# A nanobody against an RsmE family RNA methyltransferase

Target, a bacterial RsmE family RNA methyltransferase, possibly one domain: NVELLVSVTIAMGFPKGDKLEFVAQKATELGMTALWAFPADWSVVKWDGKKLAKKAEKLEKIAQGASEQSKRNRIPAVRLFEKKSDFLAQL

Starting nanobody: QVKLEESGGGSVQTGGSLRLTCAASGRTASIFDMGWFRQAPGKEREFVSGISLNGGNTGYADSVKGRFTISRDNAKNTVDLQMNSLKPEDTAIYYCAASQVSSKLRNEDQYSYWGQGTQVTVSS

Modelled complex:
């Protein structure tokens, strides 16, 4: 069992480019249980729920691979928010 | 890797009540936004109700407001839909859906995981 004794969630703004995929991979390798991402004030990309669902599926696959490489028993949860207000409402 | 299983469907007379439960299981640590949708014969699937992860945001189709109540129990990974004052037009297959994104609860496209559905039949 290589899972952390506590649940750790990283929350961050959508970065430029495909850096979110890198963060998902590295956070998973470091033992995070979840990654939540939301559009920051400087974000120029506006994705609808369908596009966000596809990105979340891709990020989940990346986290799956990283979990297997790190011998974790659970796949970390990835959650994406369409609006910053949706993220703030869940805090 | 999330599996959703609906239960609680069945037949009731007009004015009756049913309680649907959606149980989530899988390797993912938590259920995110959850929704109930329904599809009557010959009609498109439509939004019924939805609830955010912490329960602070709920949504209802106009046709069910005041009659249906959605709730969730994150410790059990379940979401319930209490359906009161049922009408024949509520007859449909009811599907539970789960989303990895937080967008619009009513937006069917955000939901990546779907249950097999449970039949609700309301007779006159």
């Amino acid at each position: 069992n290589v899972e952390l004794l506590v649940s750790v969630t990283i929350a961050m703004g959508f970065p430029k480019g495909d850096k979110l995929e890198f963060v998902a991979q590295k956070a998973t390798e470091l033992g995070m249980t979840a990654l939540w991402a939301f559009p920051a004030d400087w974000s120029v990309v506006k994705w609808d729920g369908k596009k966000l669902a596809k990105k979340a599926e891709k990020l989940e696959k990346i986290a799956q691979g990283a979990s297997e490489q790190s011998k974790r028993n659970r796949i970390p949860a990835v959650r994406l928010f369409e609006k910053k207000s949706d993220f703030l409402a869940q805090l | 890797q999330v599996k959703l299983e609906e239960s609680g469907g069945g037949s009731v007379q007009t004015g009756g009540s049913l309680r649907l439960t959606c149980a989530a299981s899988g390797r993912t640590a938590s259920i995110f936004d959850m929704g109930w949708f329904r599809q009557a014969p010959g009609k498109e699937r439509e939004f019924v109700s939805g609830i955010s992860l912490n329960g602070g945001n709920t949504g209802y189709a106009d046709s069910v407001k005041g009659r249906f109540t959605i709730s969730r129990d994150n410790a059990k990974n379940t979401v319930d839909l209490q359906m009161n004052s049922l009408k024949p037009e509520d007859t449909a297959i009811y599907y539970c859906a789960a989303s990895q994104v937080s967008s619009k609860l009513r937006n069917e496209d955000q939901y990546s995981y779907w249950g097999q559905g449970t039949q609700v039949t309301v007779s006159s």

The target site comprises a helix spanning Gly49 to Gln64, a strand from Ala77 to Phe81 with flanking loops, and helical residues Asp86 and Gln90. The nanobody's CDR3 loop lies along the strand and first helix, with CDR1 and CDR2 alongside. Numbering is sequential along each chain.

Every structure and effect here is computed, not measured. Each mutant carries substitutions in the nanobody and is compared with the reference, the best design so far.

## Around the target's Arg79 and first helix

Problem: Is predicted binding worse after Asp33Pro and Ser112Ile?

Solution: Yes, far worse. In the reference, CDR1's Asp33 forms a salt bridge with target Arg79, and CDR3's Ser112 hydrogen-bonds to target Glu57. Neither replacement side chain can do this, and the mutant has no reliable placement. Either change could be responsible.

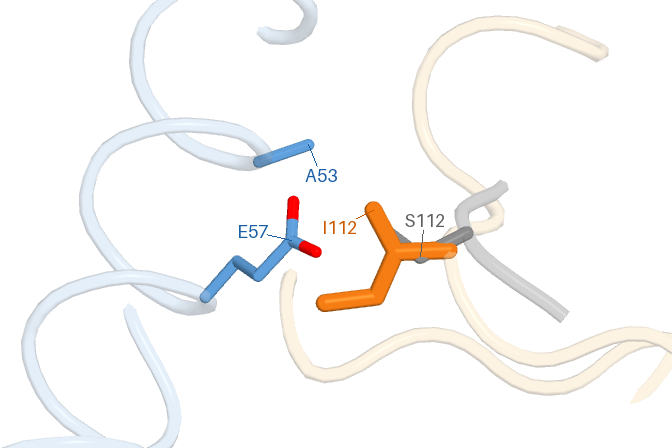
Ser112Ile near target Ala53 and Glu57, with the old side chain gray, the new one orange and target residues blue. Dashes in these pictures mark polar contacts in a single prediction; the discussion ignores those that don't recur across predictions.

Problem: What is the predicted effect of Gln110Lys?

Solution: Roughly neutral, so the reference stays. Both side chains rest against target Gly49, and the new charge finds no partner. Binder Ser30 gains a hydrogen bond to target Glu60 without evident benefit.

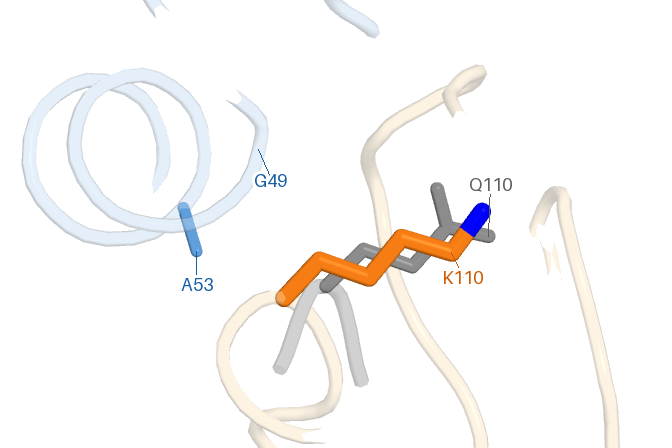
Gln110Lys beside target Gly49 and Ala53.

Problem: Is Phe32Asp predicted to be better, worse or the same?

Solution: About the same, and it is not kept. Phe32 only grazes target Arg79, whereas aspartate forms a salt bridge with it. Binder Asn54 meanwhile stops packing against target Gln90, which may offset the gain.

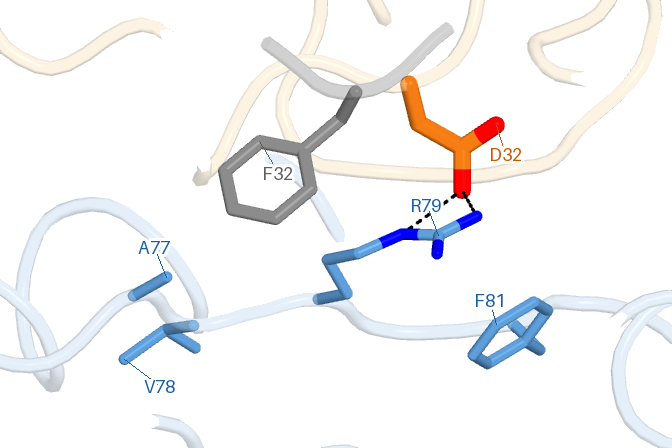
Phe32Asp with target Ala77, Val78, Arg79 and Phe81.

Problem: Does Ile31Ser weaken predicted binding?

Solution: No, it improves it, and this mutant becomes the reference. Ile31 has no lasting target contact, but Ser31 hydrogen-bonds through its backbone to target Arg79, as binder Ser99 now does too. A smaller, polar side chain may let CDR1 settle against the strand.

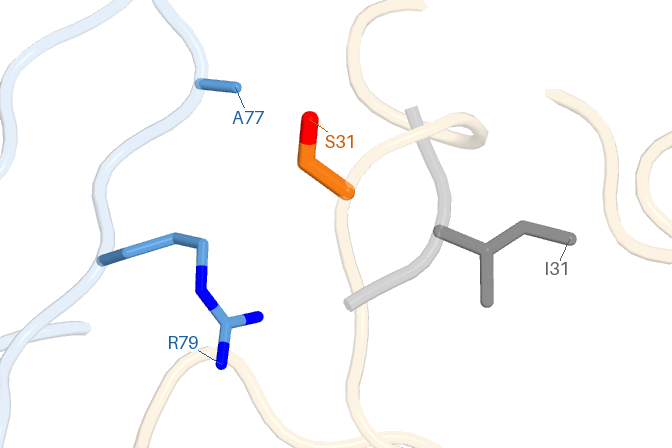
Ile31Ser near target Ala77 and Arg79.

## Along the strand and its flanks

Problem: How do Asn54Leu and Val101Ala affect predicted binding?

Solution: Very negatively. CDR2's Asn54 hydrogen-bonds to target Gln90 and the backbone of target Ala89, while CDR3's Val101 packs against target Leu52 and Ala53. Leucine lacks the polar amide and alanine offers less greasy surface. No dependable complex emerges, and the reference stays.

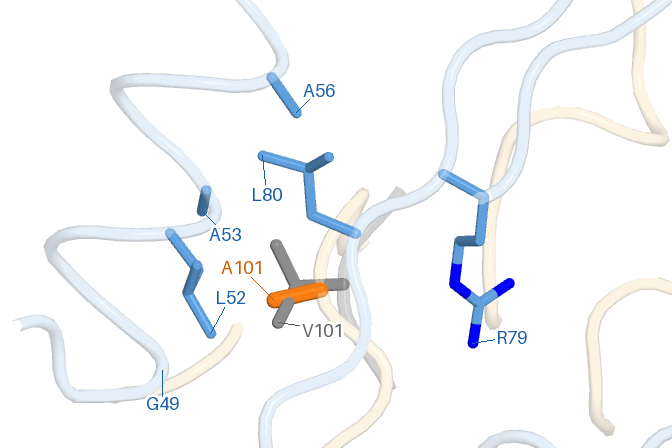
Val101Ala among target Gly49, Leu52, Ala53, Ala56 and Leu80.

Problem: Is Ser31Thr with Phe32Thr predicted to be better, worse or the same?

Solution: About the same, so neither is kept. Thr31 retains the backbone bond to target Arg79 and adds packing against target Ala77, while position 32 still only brushes Arg79. Possibly balancing this, binder Ser99 loses its bond to Arg79 and binder Gln100 its packing against target Ala56.

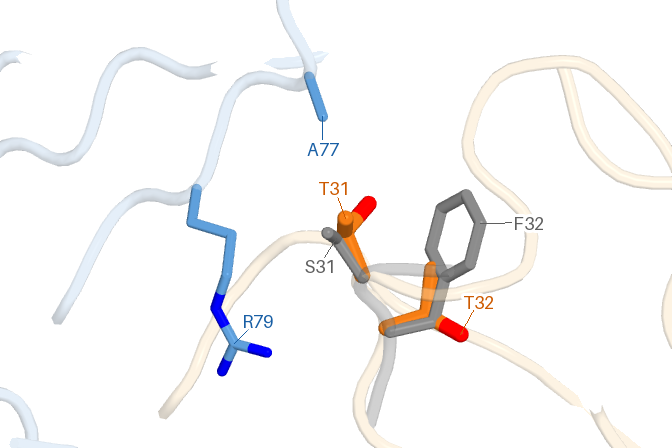
Ser31Thr and Phe32Thr beside target Ala77 and Arg79.

Problem: Is predicted binding worse with Ser52Arg and Ser102Arg?

Solution: Yes, it is worse. Position 52 gives up a faint contact with target Gln90. Arg102 keeps the backbone pairing with target Leu80 and Glu82 and reaches target Asp86 and Gln90, but loses serine's hydrogen bond to target Arg79. Binder Asp33's salt bridge also disappears, suggesting that added bulk and positive charge disturb the arrangement around Arg79.

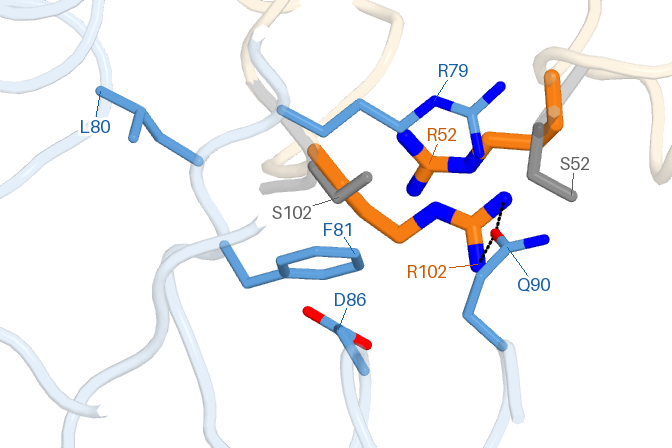
Ser102Arg and Ser52Arg with target Arg79, Leu80, Phe81, Asp86 and Gln90.

Problem: What is the predicted effect of Asn54Leu with Val101Trp?

Solution: Strongly negative, with no credible docking. Tryptophan may overcrowd valine's place against target Leu52 and Ala53. However, both position 101 mutants also remove Asn54's amide, so neither isolates what position 101 needs.

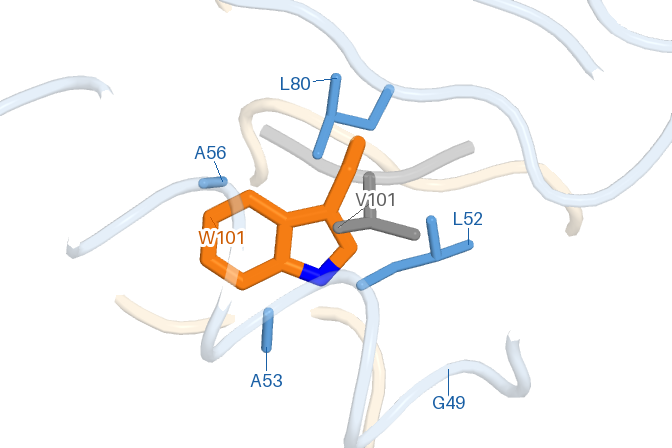
Val101Trp among target Gly49, Leu52, Ala53, Ala56 and Leu80.

Problem: Is Asp33Tyr with Ser103Pro predicted to be better, worse or the same?

Solution: Far worse, and its position on the target is uncertain. Tyrosine cannot replace Asp33's salt bridge to target Arg79. Proline removes the hydroxyl that bonds to target Glu82 and may distort the neighbouring backbone pairing.

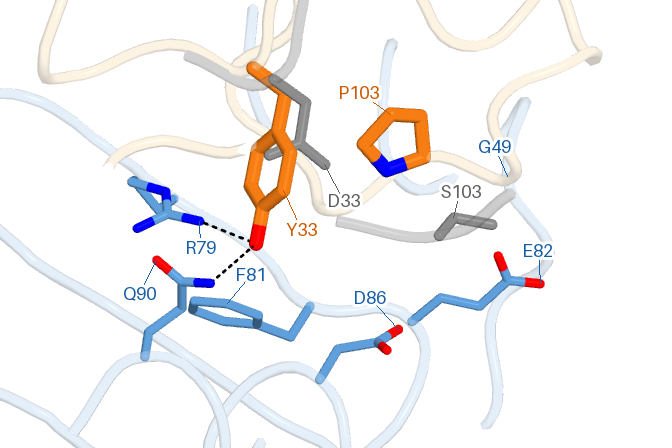
Asp33Tyr and Ser103Pro with target Gly49, Arg79, Phe81, Glu82, Asp86 and Gln90.

Problem: Do Ser99Tyr and Ser112Ile weaken predicted binding?

Solution: Yes, greatly, leaving no convincing complex. Ser99's backbone bonds to target Arg79, and a large ring may displace it. Isoleucine cannot make Ser112's hydrogen bond to target Glu57. Their separate costs are unknown.

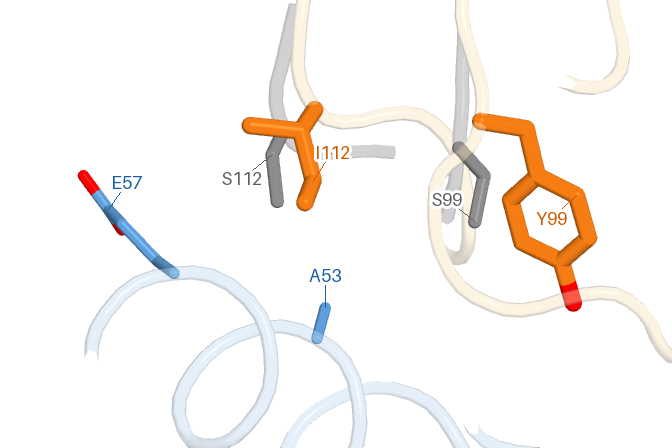
Ser112Ile, from the mutant with Ser99Tyr, near target Ala53 and Glu57.

Problem: How do Arg27Ser and Ser103Ile affect predicted binding?

Solution: Very negatively, without a reliable placement. CDR1's long Arg27 lies against target Ile75, which serine probably cannot reach. Isoleucine at 103 offers target Glu82 a hydrocarbon in place of a hydrogen-bond donor.

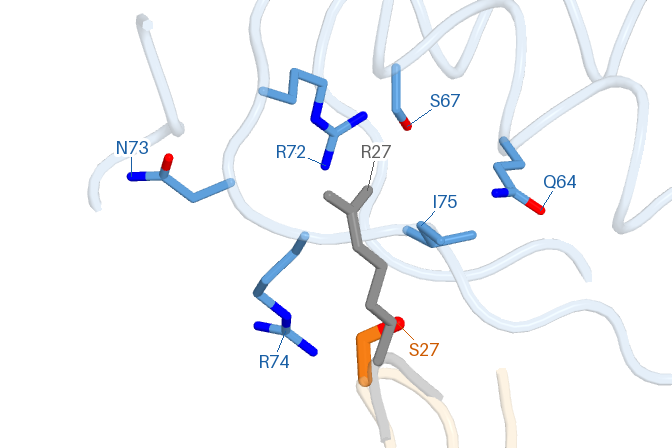
Arg27Ser near target Gln64, Ser67, Arg72, Asn73, Arg74 and Ile75.

Problem: Is Ser102Leu predicted to be better, worse or the same?

Solution: Far worse, with no trustworthy docking. Ser102 pairs its backbone with target Leu80 and Glu82, packs against target Phe81 and hydrogen-bonds to target Arg79. The mutant containing Arg102 still docks, so size alone is an unlikely explanation. Leucine's branching or lack of polarity may matter more.

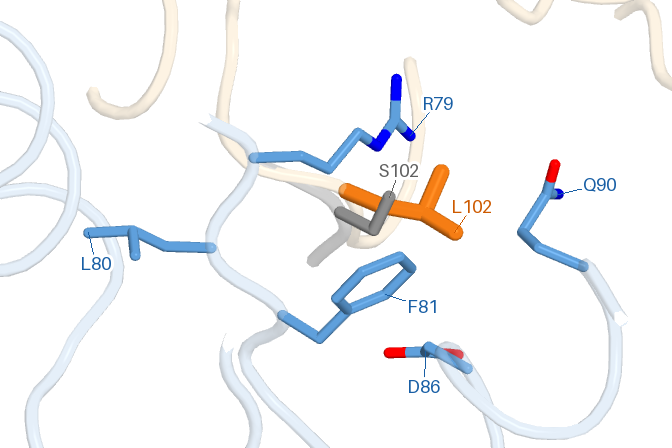
Ser102Leu with target Arg79, Leu80, Phe81, Asp86 and Gln90.

## CDR3 between the helix and Glu82

Problem: Is predicted binding worse after Ser103Ala and Asp109His?

Solution: Yes, it is worse. Ala103 still touches target Glu82 but cannot hydrogen-bond to it. His109 packs against target Lys50 as aspartate does, without the complementary negative charge. Either loss could contribute.

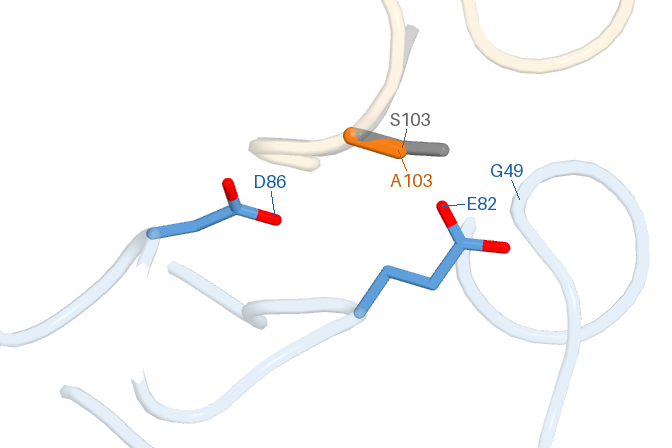
Ser103Ala near target Gly49, Glu82 and Asp86.

Problem: What is the predicted effect of Asn107Asp with Gln110Lys?

Solution: Positive, and both enter the reference. The contacts do not explain why. Asn107 has no stable target contact, whereas Asp107 sits near the like charge of target Glu82. Position 110 stays against target Gly49. Binder Ser103 loses its bond to Glu82, and binder Gln100 its bond to the backbone of target Val78.

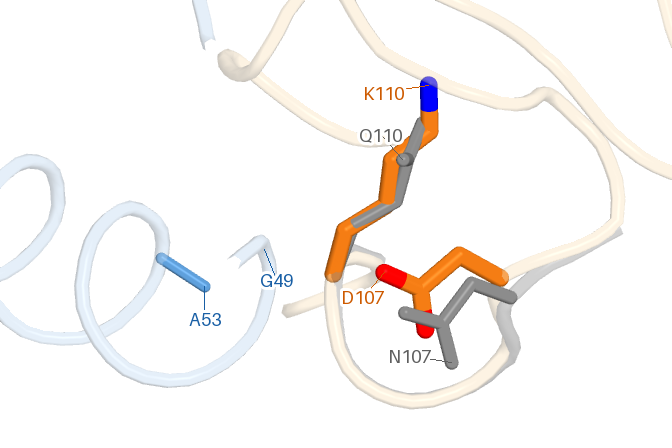
Gln110Lys and Asn107Asp with target Gly49 and Ala53.

Problem: Is Gln100His with Asp107Asn predicted to be better, worse or the same?

Solution: Better, and this becomes the reference. His100 keeps the backbone pairing with target Leu80 and packing against target Ala56. It trades a hydrogen bond to target Glu60 for packing, and bonds to the target's Val78 backbone. Restoring Asn107 removes the like charge near target Glu82, and binder Ser103 regains its bond there. Binder Arg27 gains backbone partners in target Ile75 and Pro76, although binder Tyr113 loses its bond to Glu60. Either substitution may supply the gain.

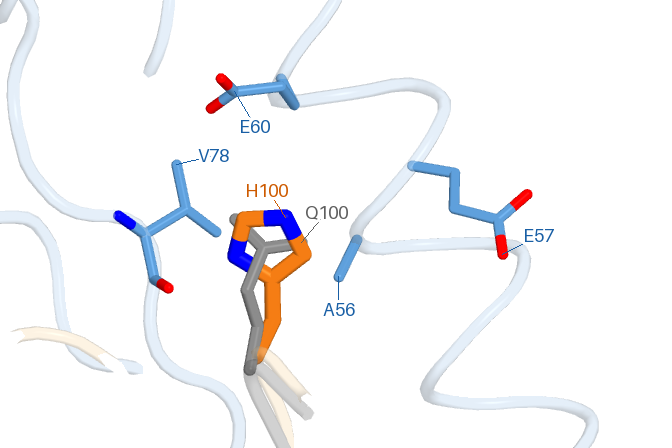
Gln100His among target Ala56, Glu57, Glu60 and Val78.

## The helix face and the Arg79 region

Problem: Does Ser112Tyr weaken predicted binding?

Solution: Yes, greatly. Tyrosine hydrogen-bonds to and packs against target Glu57 just as serine does, so the contacts leave the drop unexplained. The ring's bulk may be awkward beside the helix.

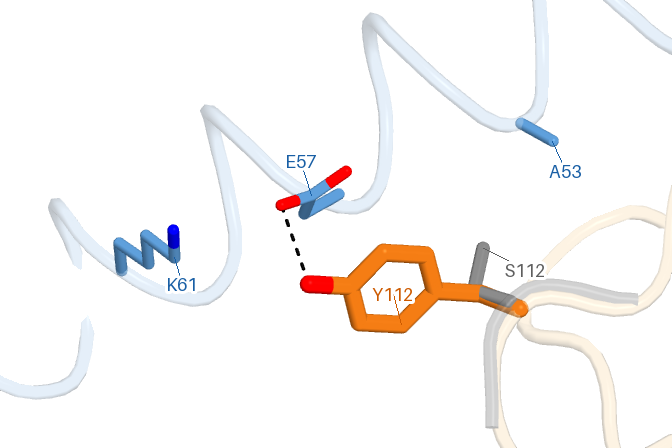
Ser112Tyr beside target Ala53, Glu57 and Lys61.

Problem: How do Asp33Thr and Ser112Asp affect predicted binding?

Solution: Very negatively, and no dependable complex forms. Threonine lacks the charge that pairs with target Arg79, while aspartate replaces a hydrogen-bond donor with a charge likely to repel target Glu57.

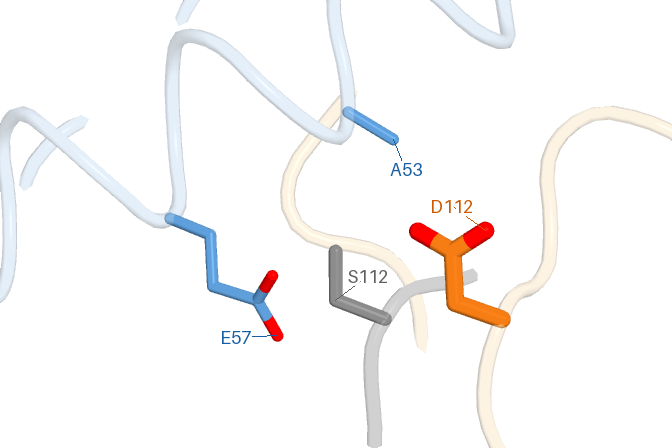
Ser112Asp near target Ala53 and Glu57.

Problem: Is Leu53Phe with Ser112Val predicted to be better, worse or the same?

Solution: Worse. In CDR2, Phe53 keeps leucine's packing against target Arg79 and Gln90 and adds target Trp36, while binder Asn54 gains a bond to Gln90. Val112 touches target Ala53 but loses the bond to target Glu57, which may outweigh those additions.

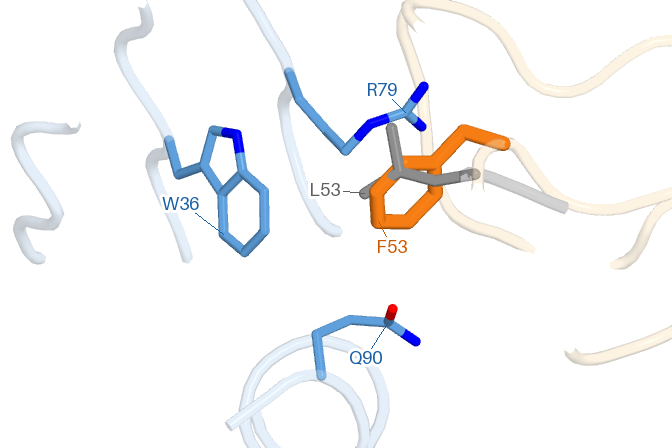
Leu53Phe with target Trp36, Arg79 and Gln90.

Problem: Is predicted binding worse with Phe32Tyr and Ser99Ala?

Solution: Yes, far worse. Both original residues only skim target Arg79. Tyr32 brushes target Glu60 instead, and Ala99 has no persistent contact. Such small changes do not explain the drop, though altered loop shape might.

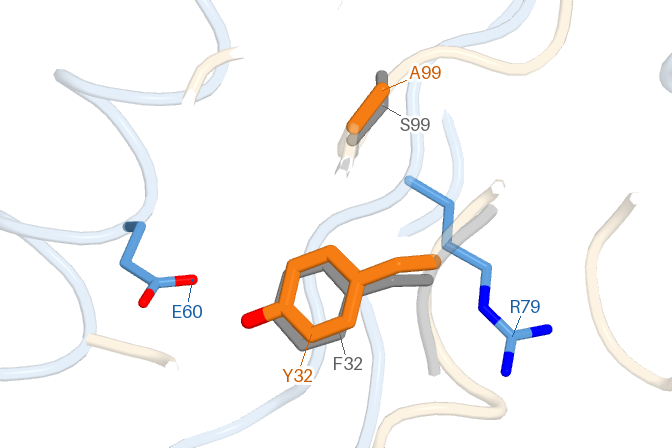
Phe32Tyr and Ser99Ala with target Glu60 and Arg79.

## The whole interface

The best design carries Ile31Ser, Gln100His and Gln110Lys. Its predicted binding is far better than the starting nanobody's, with moderate confidence in the modelled interface.

Final nanobody: QVKLEESGGGSVQTGGSLRLTCAASGRTASSFDMGWFRQAPGKEREFVSGISLNGGNTGYADSVKGRFTISRDNAKNTVDLQMNSLKPEDTAIYYCAASHVSSKLRNEDKYSYWGQGTQVTVSS

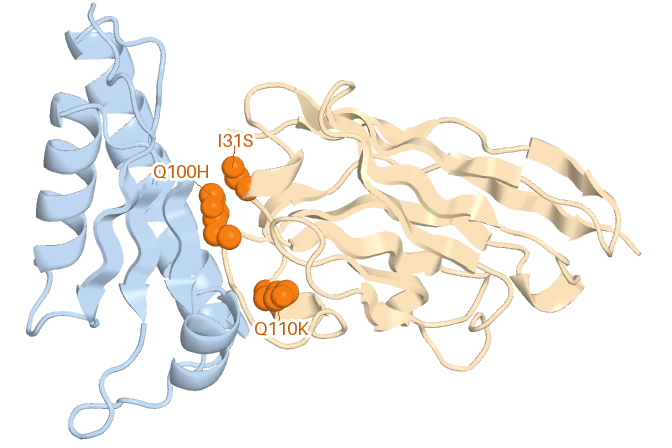
The final complex, with the target pale blue, the binder pale orange and side chains that differ from the start as orange spheres.

The predictions favor a CDR3 that pairs its backbone with target Leu80 and Glu82, through binder His100 and Ser102, while Val101 covers target Leu52 and Ala53. Around target Arg79, they favor a small polar residue at binder position 31, an acid at 33, serine at 102 and leucine packing from 53. Binder Ser103 and Ser112 offer small hydroxyl groups to target Glu82 and Glu57. At the edges, binder Arg27 reaches target Glu60, Ile75 and Pro76, while binder Asp109 and Lys110 rest against the helix.

The clearest things to avoid, by these predictions, are leucine at 102 and tyrosine at 112. Replacing Asp33, Asn54, Ser99, Val101 or Ser103 also looks risky, though that evidence comes only from paired substitutions. Extra salt bridges or packing do not by themselves ensure better predicted binding.